# A binder for the His-Gly-His site of 6-carboxy-5,6,7,8-tetrahydropterin synthase

A glycine flanked by two histidines lies at the centre of this site on 6-carboxy-5,6,7,8-tetrahydropterin synthase. Lacking a side chain, it leaves the target's backbone open to approach, here by an 80-residue minibinder. All structures and binding effects described below were computed, and none was measured.

Target sequence: MLKTSVTKLFTFEAAHQLPDHNGKCARLHGHSYKLEVTVSGPLQNIGSSDGMVIDFADLSKIVNEQIIDQWDHRFLNDILPFRTTAENLAVETFKRLTQADLTVNRIKLWETSKAYVEVTK

Starting binder sequence: DNNIKVKIKYAIILDDEIKEFTVTISYSDFPEVIKELIKAVRKSKSPKAIQRLVAFLIVFLLERRGGIVDELYIEELEII

Co-folded model of the target and the binder:
Amino acid sequence: MLKTSVTKLFTFEAAHQLPDHNGKCARLHGHSYKLEVTVSGPLQNIGSSDGMVIDFADLSKIVNEQIIDQWDHRFLNDILPFRTTAENLAVETFKRLTQADLTVNRIKLWETSKAYVEVTK
Amino acid sequence: DNNIKVKIKYAIILDDEIKEFTVTISYSDFPEVIKELIKAVRKSKSPKAIQRLVAFLIVFLLERRGGIVDELYIEELEII
């Protein structure tokens, strides 16, 4: 049985700090984050989304509303109640998008050009 | 207010190398959110206002650079 998924990339810039860290992460700093969202499911067979797992425009609308528009150009410590590690940001992304009725298969969040975290179900 | 300038010494990290830059930006050239934060810092000088100003300046600098860096932080900030 073939399995289908779609992935879309998003970017945002944000500043944060990790209090009580013994290093440069305790300093207020910023990253250009890259977010990959993978949604899985059967192909739809009704309406304008026939033949799609999800319309990419619908995927983008949900991810922008739940994540990008909330975190982009922000000081994350002011808007999130947890330590803003890449791991915690990726887990929060997974939770929010699942609560918004996406069948999230994978979240991949790049904190730098060389380092990412991955959350899968 | 219109005579205010912000001098920023900041660093970027890319490929395990640190590069430092200094810029001076006129108050009128900032987005409104940063203009409001500059006013707040000048009025109160509270640590929270300074923290928020620094955070939003970091994001502003990231956007203006236009490329991906591993990290950006501010080393020195002077409102003049």
């Amino acid at each position: 049985m073939l399995k289908t998924s779609v992935t879309k990339l998003f970017t945002f810039e944000a500043a944060h700090q990790l209090p009580d860290h013994n290093g440069k992460c305790a300093r207020l700093h910023g990253h250009s984050y890259k977010l990959e969202v993978t949604v899985s499911g059967p192909l739809q067979n009704i309406g304008s989304s026939d033949g799609m797992v999800i319309d990419f425009a619908d995927l983008s609308k949900i991810v922008n509303e739940q994540i990008i528009d909330q975190w982009d150009h922000r000081f994350l410590n002011d808007i999130l109640p947890f330590r803003t590690t890449a791991e915690n940001l990726a887990v929060e992304t997974f939770k929010r998008l699942t609560q918004a009725d996406l069948t999230v298969n994978r979240i991949k969040l790049w904190e730098t050009s060389k380092a990412y975290v991955e959350v899968t179900k | 207010d219109n005579n205010i300038k912000v001098k920023i010494k900041y660093a970027i990290i890319l490929d395990d190398e640190i590069k430092e830059f200094t810029v001076t930006i006129s108050y009128s050239d900032f987005p409104e959110v940063i203009k409001e934060l500059i006013k707040a810092v000048r009025k109160s000088k509270s640590p929270k206002a300074i923290q928020r100003l620094v955070a939003f300046l970091i994001v502003f600098l990231l956007e203006r650079r236009g490329g991906i860096v591993d990290e950006l932080y501010i080393e020195e900030l002077e409102i003049i």

In the starting model, the binder's third strand ran alongside the target's Gly30 and His31. Its second helix lay across the target's Ala14, Ala15, Leu28, His73 and Phe75, and formed salt bridges with Asp78. Each candidate made one or more swaps in the running best, initially this design, and was compared with it.

## Ile58 to Asn

The binder's Ile58, on the second helix, packed against the target's Ala15, Leu28 and His29. With Asn in its place, the modelled interaction got weaker, and the starting design was retained. Asn kept the His29 contact and hydrogen-bonded to the backbone of the target's Gly30, but left Ala15 and Leu28. The polar bond probably could not repay the lost hydrophobic packing.

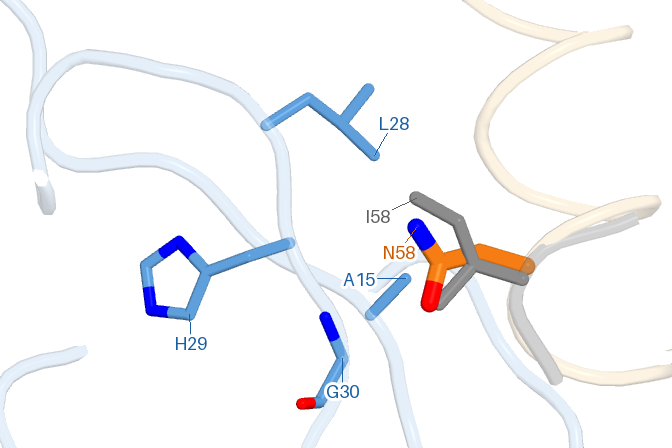
Ile58 to Asn near Ala15, Leu28, His29 and Gly30, with the old side chain gray, the new one orange and target residues blue. Each close-up shows one of several predicted models, with close polar atoms joined by dashes; the description keeps to bonds found in a majority of the models.

## Phe56 to Tyr and Val59 to Tyr

On the same helix, Phe56 grazed the target's His73 and Phe75, while Val59 rested on Ala14 and His73. The pair of tyrosines scored far below the running best and was discarded. No reliable binding arrangement emerged. A large ring may not fit the space that held Val59, although the two swaps were not separated.

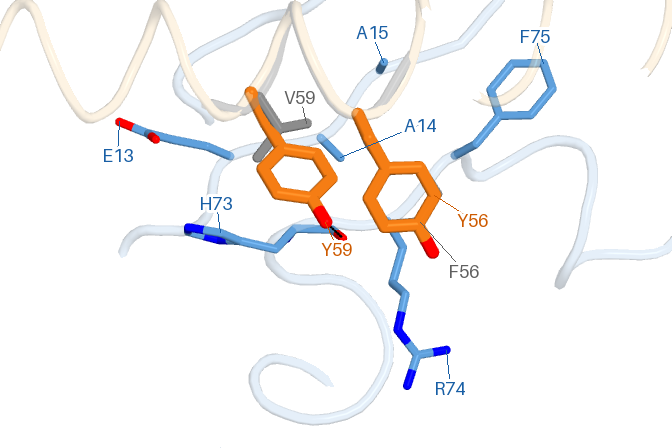
Val59 to Tyr and Phe56 to Tyr beside the target's Ala14, His73 and Phe75.

## Val69 to Ala

Val69, in the binder loop before the third strand, only brushed the target's Ser32. Shortening it to Ala was predicted to be advantageous, and this candidate became the running best. Ala stayed just as marginal, but the binder's Asp16 gained a salt bridge with the target's Lys114. The smaller residue may have let the binder settle differently, since the local contacts offered no explanation.

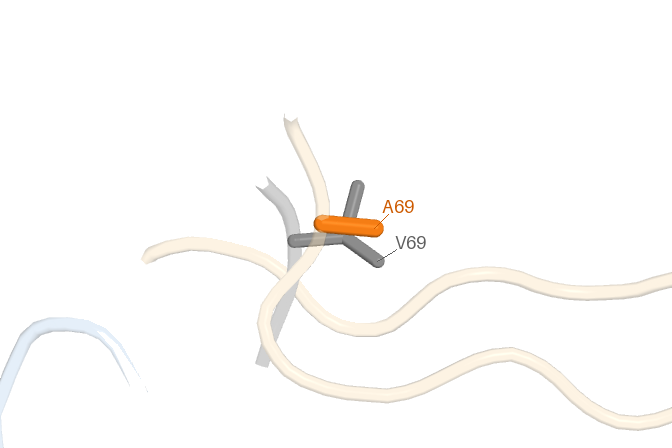
Val69 to Ala, with no target residue close enough to be drawn.

## Ala55 to Leu, Phe56 to Leu and Ala69 to Leu

The binder's Ala55 sat against the target's Leu28 and Phe75, whereas Phe56 and Ala69 made only the glancing contacts described above. Predicted affinity fell sharply with the three leucines, which were dropped. The complex could not be modelled with confidence. Crowding at position 55 was a plausible cause, but any of the swaps could have contributed.

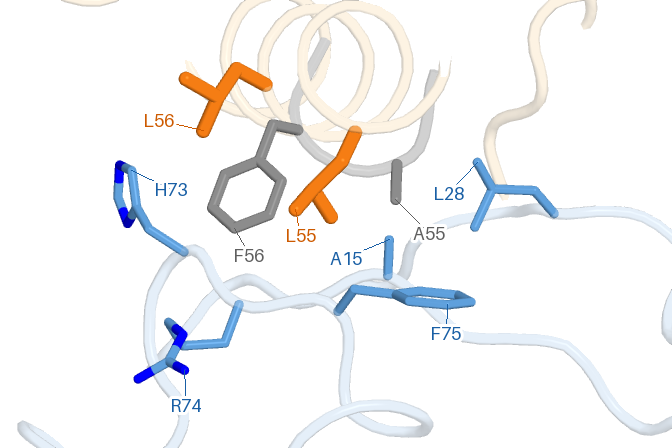
Ala55 to Leu and Phe56 to Leu near the target's Leu28, His73 and Phe75.

## Gln51 to Phe

The helix residue Gln51 hydrogen-bonded to the target's Gln17 and lay against Phe75. The Phe candidate scored below the running best and was set aside. Its ring packed on the target's Gln17, Leu28 and Phe75, but the hydrogen bond disappeared, as did the salt bridge from the binder's Lys48 to the target's Asp78. The rigid ring may have nudged this end of the helix.

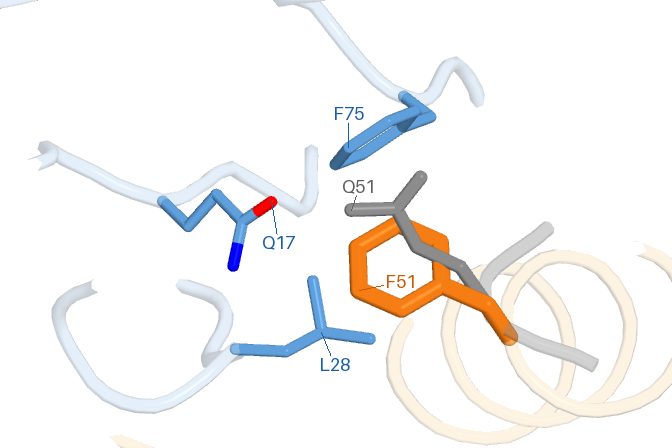
Gln51 to Phe among the target's Gln17, Leu28 and Phe75.

## Val54 to Glu and Tyr73 to Trp

Val54 in the binder's helix packed on the target's Leu28, and Tyr73 in its strand lay on Arg27 and His29. The modelled interaction got stronger, so both swaps were carried forward. Glu54 hardly reached Leu28, while Trp73 kept the partners of Tyr. A broader ring could cover the flat arginine and histidine groups better, though neither swap was tested alone.

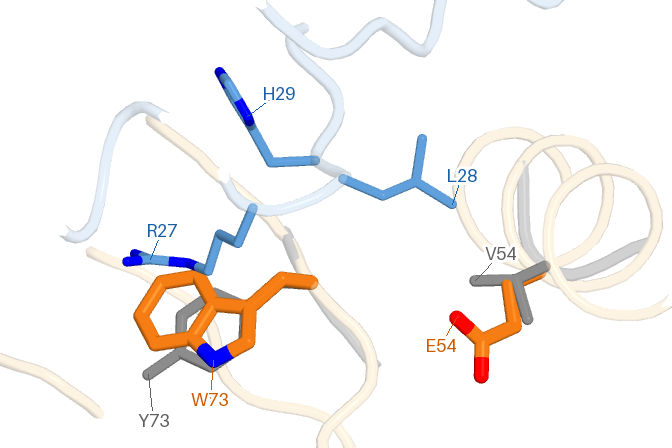
Tyr73 to Trp and Val54 to Glu beside the target's Arg27, Leu28 and His29.

## Asp70 to Gln and Leu72 to Gly

In the binder's strand, Asp70 made a backbone hydrogen bond to the target's His31, packed on Thr112, and bonded to Ser113, including its backbone. Leu72 paired backbone to backbone with the target's Gly30. These swaps were predicted to be severely damaging and were rejected.

Gly72 kept the pairing, but Gln70 exchanged all the Asp contacts for a backbone bond with the target's Ser32. The binder's Ile58 also left its usual partners, and its Glu63 approached the target's like-charged Glu13. Losing a short acceptor suited to the Ser113 loop probably unseated the binder, perhaps helped by the flexibility of glycine.

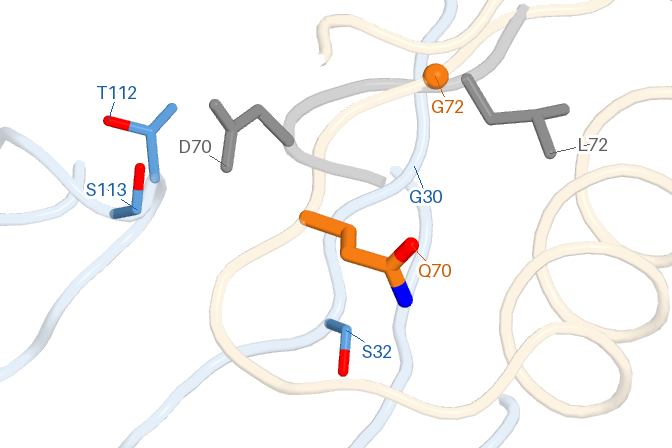
Asp70 to Gln and Leu72 to Gly near the target's Gly30, Ser32, Thr112 and Ser113.

## Leu62 to Met and Glu71 to Lys

The helix residue Leu62 packed on the target's Glu13, Gly30 and His31. Glu71, in the strand, lay on His29 and His31 and by now formed a salt bridge with the target's Arg27. Predicted affinity fell, leaving the running best unchanged. Met kept the Leu contacts and added Ser32, while Lys retained the histidines but lost the salt bridge. Charge reversal near Arg27 was the likelier cost.

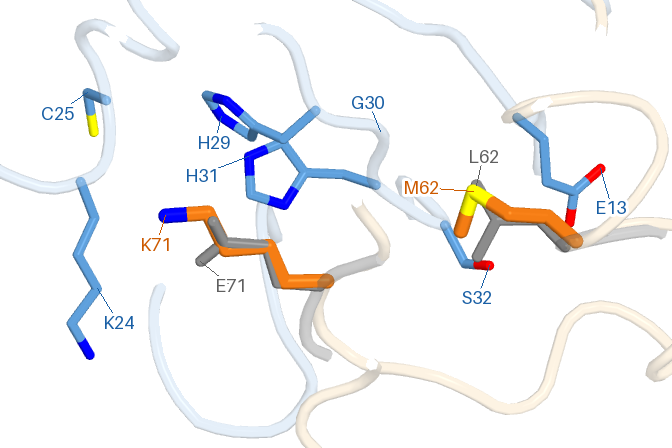
Leu62 to Met and Glu71 to Lys near the target's Glu13, His29, Gly30 and His31.

## Leu62 to Lys and Glu71 to Asp

Here Leu62 gave up its place against the target's Glu13, Gly30 and His31 to a charged residue, and Glu71, the partner of Arg27, was shortened. The candidate scored far below the running best and was abandoned. No dependable complex was predicted. Burying a lysine may have been costly even near Glu13, and Asp may have been too short for Arg27.

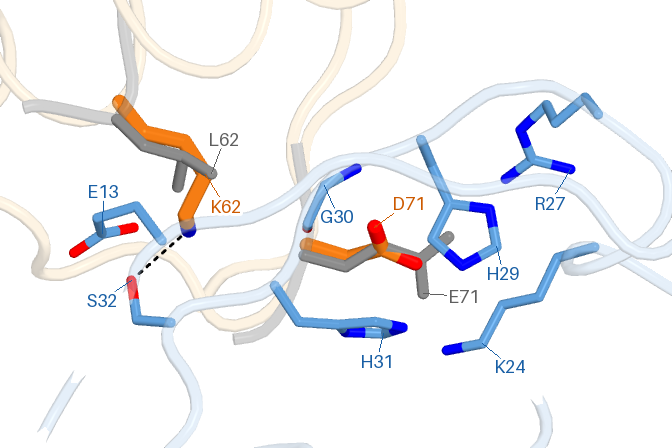
Leu62 to Lys and Glu71 to Asp with the target's Glu13, Arg27, Gly30 and His31.

## Arg52 to Phe and Glu54 to Asp

On the helix, Arg52 formed a salt bridge with the target's Asp78, and Glu54 skimmed Leu28. The swaps were predicted to be tolerated, but brought no gain and were not kept. Phe52 packed on the target's Phe75 and Asp78, while Asp54 remained peripheral. The new packing may have offset the lost salt bridge.

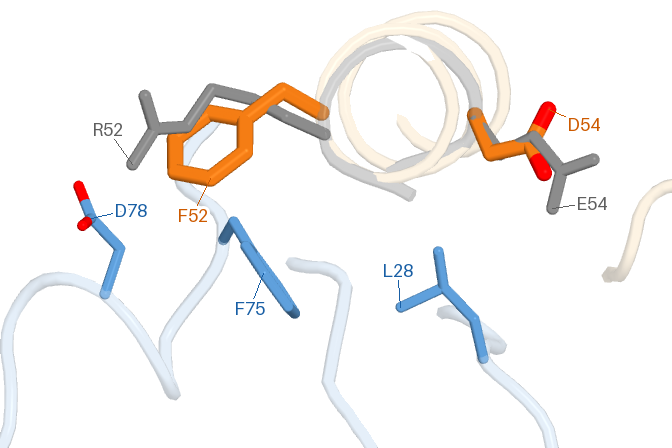
Arg52 to Phe and Glu54 to Asp near the target's Leu28, Phe75 and Asp78.

## Glu54 to His, Phe56 to His and Ile68 to Lys

The binder's Glu54 lightly touched the target's Leu28, Phe56 did likewise with His73 and Phe75, and the loop residue Ile68 had no lasting target contact. Predicted affinity rose, and all three swaps entered the running best. His54 still grazed Leu28, His56 grazed only His73, and Lys68 stayed clear of the target. These contacts did not account for the gain.

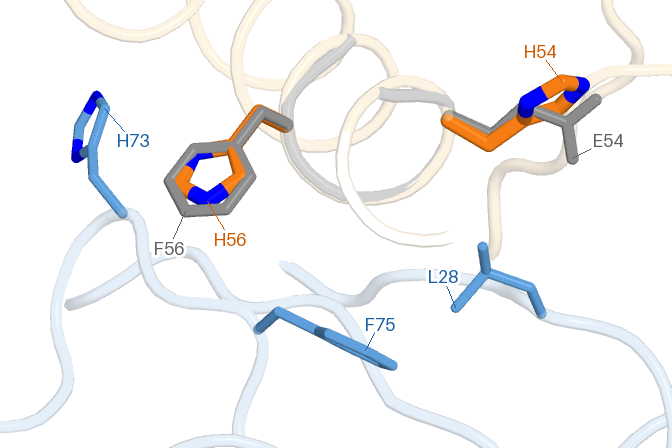
Phe56 to His and Glu54 to His beside the target's Leu28, His73 and Phe75.

## His54 to Lys and Glu63 to Ala

The binder's His54 lay at the fringe of the target's Leu28, and Glu63, further along the helix, hydrogen-bonded to His73. This candidate scored level with the running best, which stood. Lys54 was similarly peripheral, and Ala63 scarcely touched His73. The lost hydrogen bond apparently contributed little, unless Lys compensated for it.

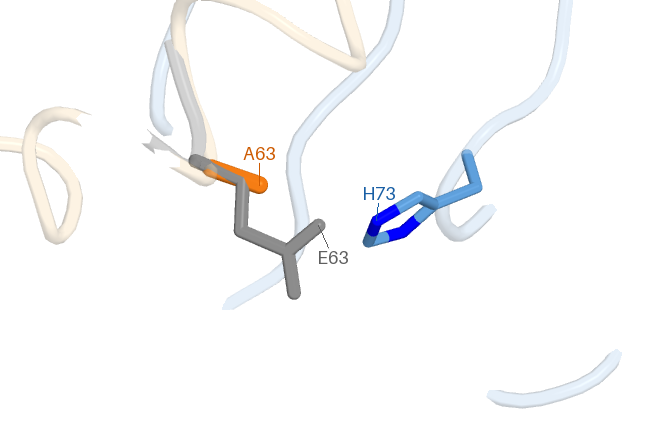
Glu63 to Ala beside the target's His73.

## Val59 to Thr and Arg65 to Tyr

At this stage the binder's Val59 packed on the target's Glu13, Ala14, Ala15 and His73, while Arg65, late in the helix, made no persistent contact. The pair scored above the running best and replaced it. Thr59 kept all those partners except Ala15, Tyr65 remained off the target, and the binder's His56 gained a hydrogen bond to the backbone of the target's His73. Thr resembles Val in shape and may better suit these partly polar surroundings, but its contribution was not isolated.

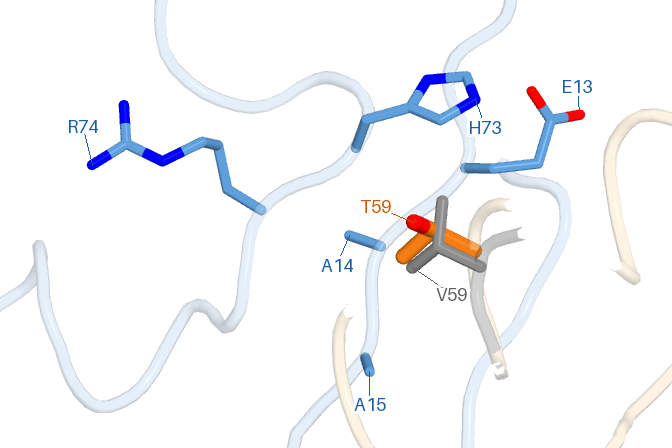
Val59 to Thr among the target's Glu13, Ala14, Ala15 and His73.

## Glu63 to Asp and Leu72 to Pro

The binder's Glu63 packed on and hydrogen-bonded to the target's His73, and Leu72 held the backbone pairing with Gly30. The modelled interaction got much weaker, and neither swap was adopted.

Asp63 kept its hydrogen bond but lay near the target's negative Glu13. Pro72 still bonded to Gly30 and now packed on it, as Glu71 gained a backbone bond there too. However, the binder's Asp70 lost its bond to His31, and Glu71 its salt bridge to Arg27. Proline, which lacks an amide hydrogen, probably distorted the strand, and charge repulsion may have added to the cost.

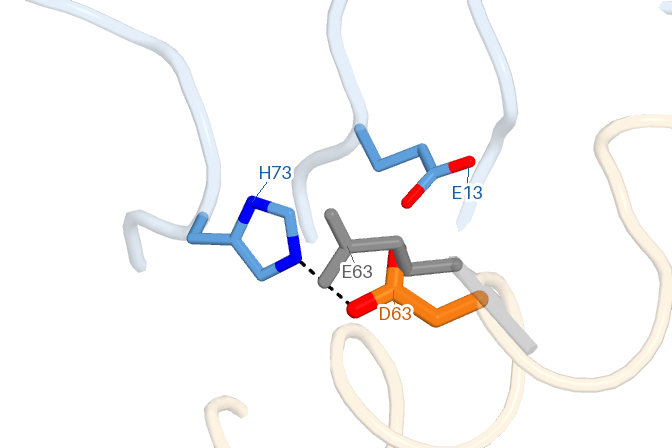
Glu63 to Asp near the target's Glu13 and His73.

## Ala55 to Leu and Asp70 to Pro

The binder's Ala55 nestled against the target's Leu28 and Phe75, while Asp70 engaged His31, Thr112 and Ser113. Predicted affinity dropped steeply, and the running best was retained.

Leu55 touched only Phe75, and Pro70 merely skirted the target's Gly30, His31 and Ser32. The binder's Gln51 and His56 lost their hydrogen bonds, and its Glu63 neared the target's Glu13. Both helix and strand appeared displaced, consistent with the earlier losses involving these positions.

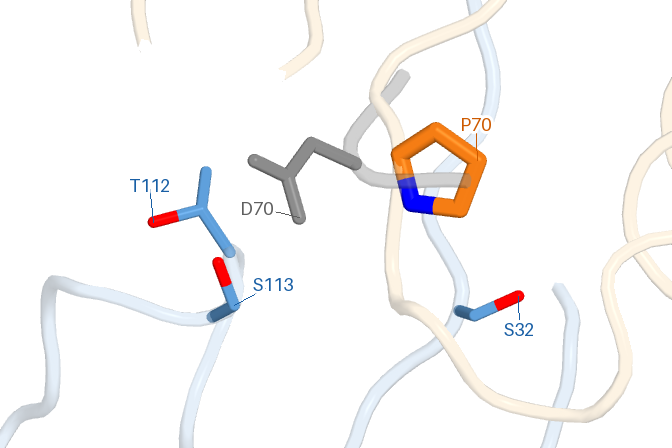
Asp70 to Pro near the target's Ser32, Thr112 and Ser113.

## Arg52 to Leu and Leu72 to Ser

The binder's Arg52 was paired with the target's Asp78, and Leu72 with the backbone of Gly30. Predicted affinity held about steady, so the swaps were not carried forward. Leu52 packed on the target's Phe75 and Ser72 preserved the backbone bond, although the binder's Ile58 lost touch with Ala15. Position 72 thus seemed to act mainly through its backbone.

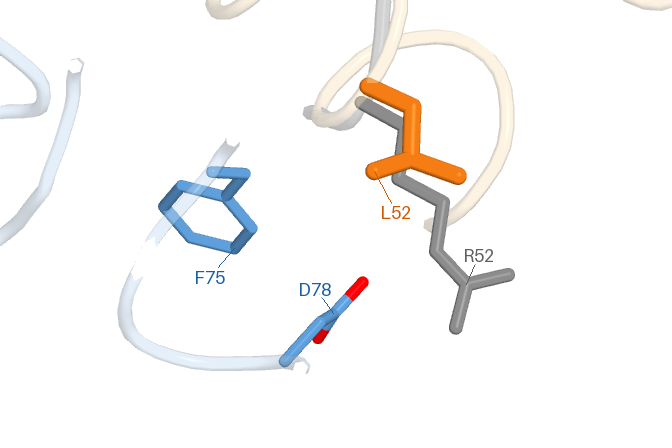
Arg52 to Leu beside the target's Phe75 and Asp78.

## Gln51 to Leu

The binder's Gln51 still hydrogen-bonded to the target's Gln17 and rested on Phe75. Leu was predicted to be tolerated, without displacing the running best. Like Phe earlier, it packed on the target's Gln17, Leu28 and Phe75, but it spared the salt bridge from the binder's Lys48. A smaller hydrophobic group could apparently make up for the hydrogen bond without disturbing the helix.

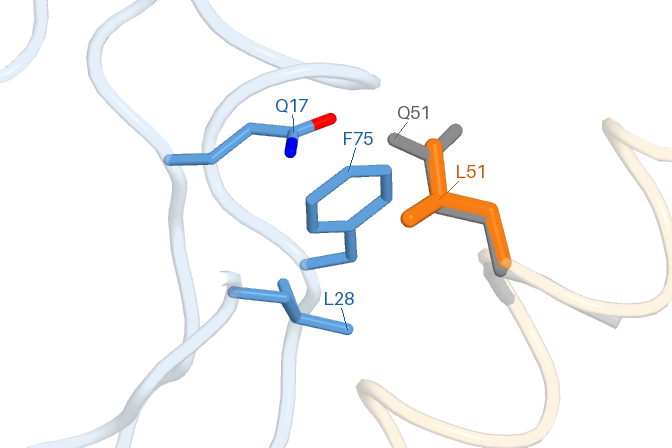
Gln51 to Leu among the target's Gln17, Leu28 and Phe75.

## The final design and the preferences of the target

The best design overall was the candidate that introduced Thr59 and Tyr65, and it also carried His54, His56, Lys68, Ala69 and Trp73. It scored far above the starting design, with a confidently predicted interface.

Final binder sequence: DNNIKVKIKYAIILDDEIKEFTVTISYSDFPEVIKELIKAVRKSKSPKAIQRLHAHLITFLLERYGGKADELWIEELEII

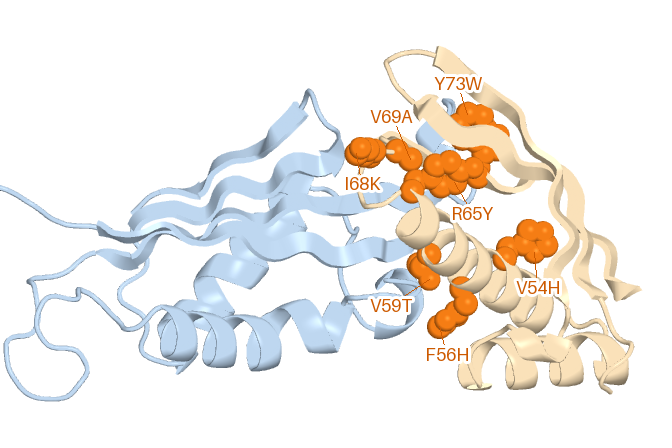
The final complex, with the target pale blue, the binder pale orange and side chains that differ from the start as orange spheres.

Along the binder's strand, the predictions favored Asp70 against the target's His31, Thr112 and Ser113, Glu71 opposite Arg27, and a large aromatic at position 73 over Arg27 and His29. Position 72 needed a backbone able to pair with the target's Gly30, and accepted Leu or Ser. The preceding loop did better with Ala69 than with Val.

On the helix, they favored a small residue at 55 against the target's Leu28 and Phe75, hydrophobic Ile58 and Leu62, and a compact branched residue at 59. The binder's His56 offered a hydrogen bond to the backbone of the target's His73. Positions 52 and 54 were permissive, 51 accepted Gln or Leu, and 63 appeared able to do without its hydrogen bond.

The predictions argued against Asn at 58 and Phe at 51. On the evidence of combined swaps, they also disfavored bulk at 55 or 59, Lys at 62, replacement of Asp70 or Glu71, and proline in the strand that meets the target's Gly30.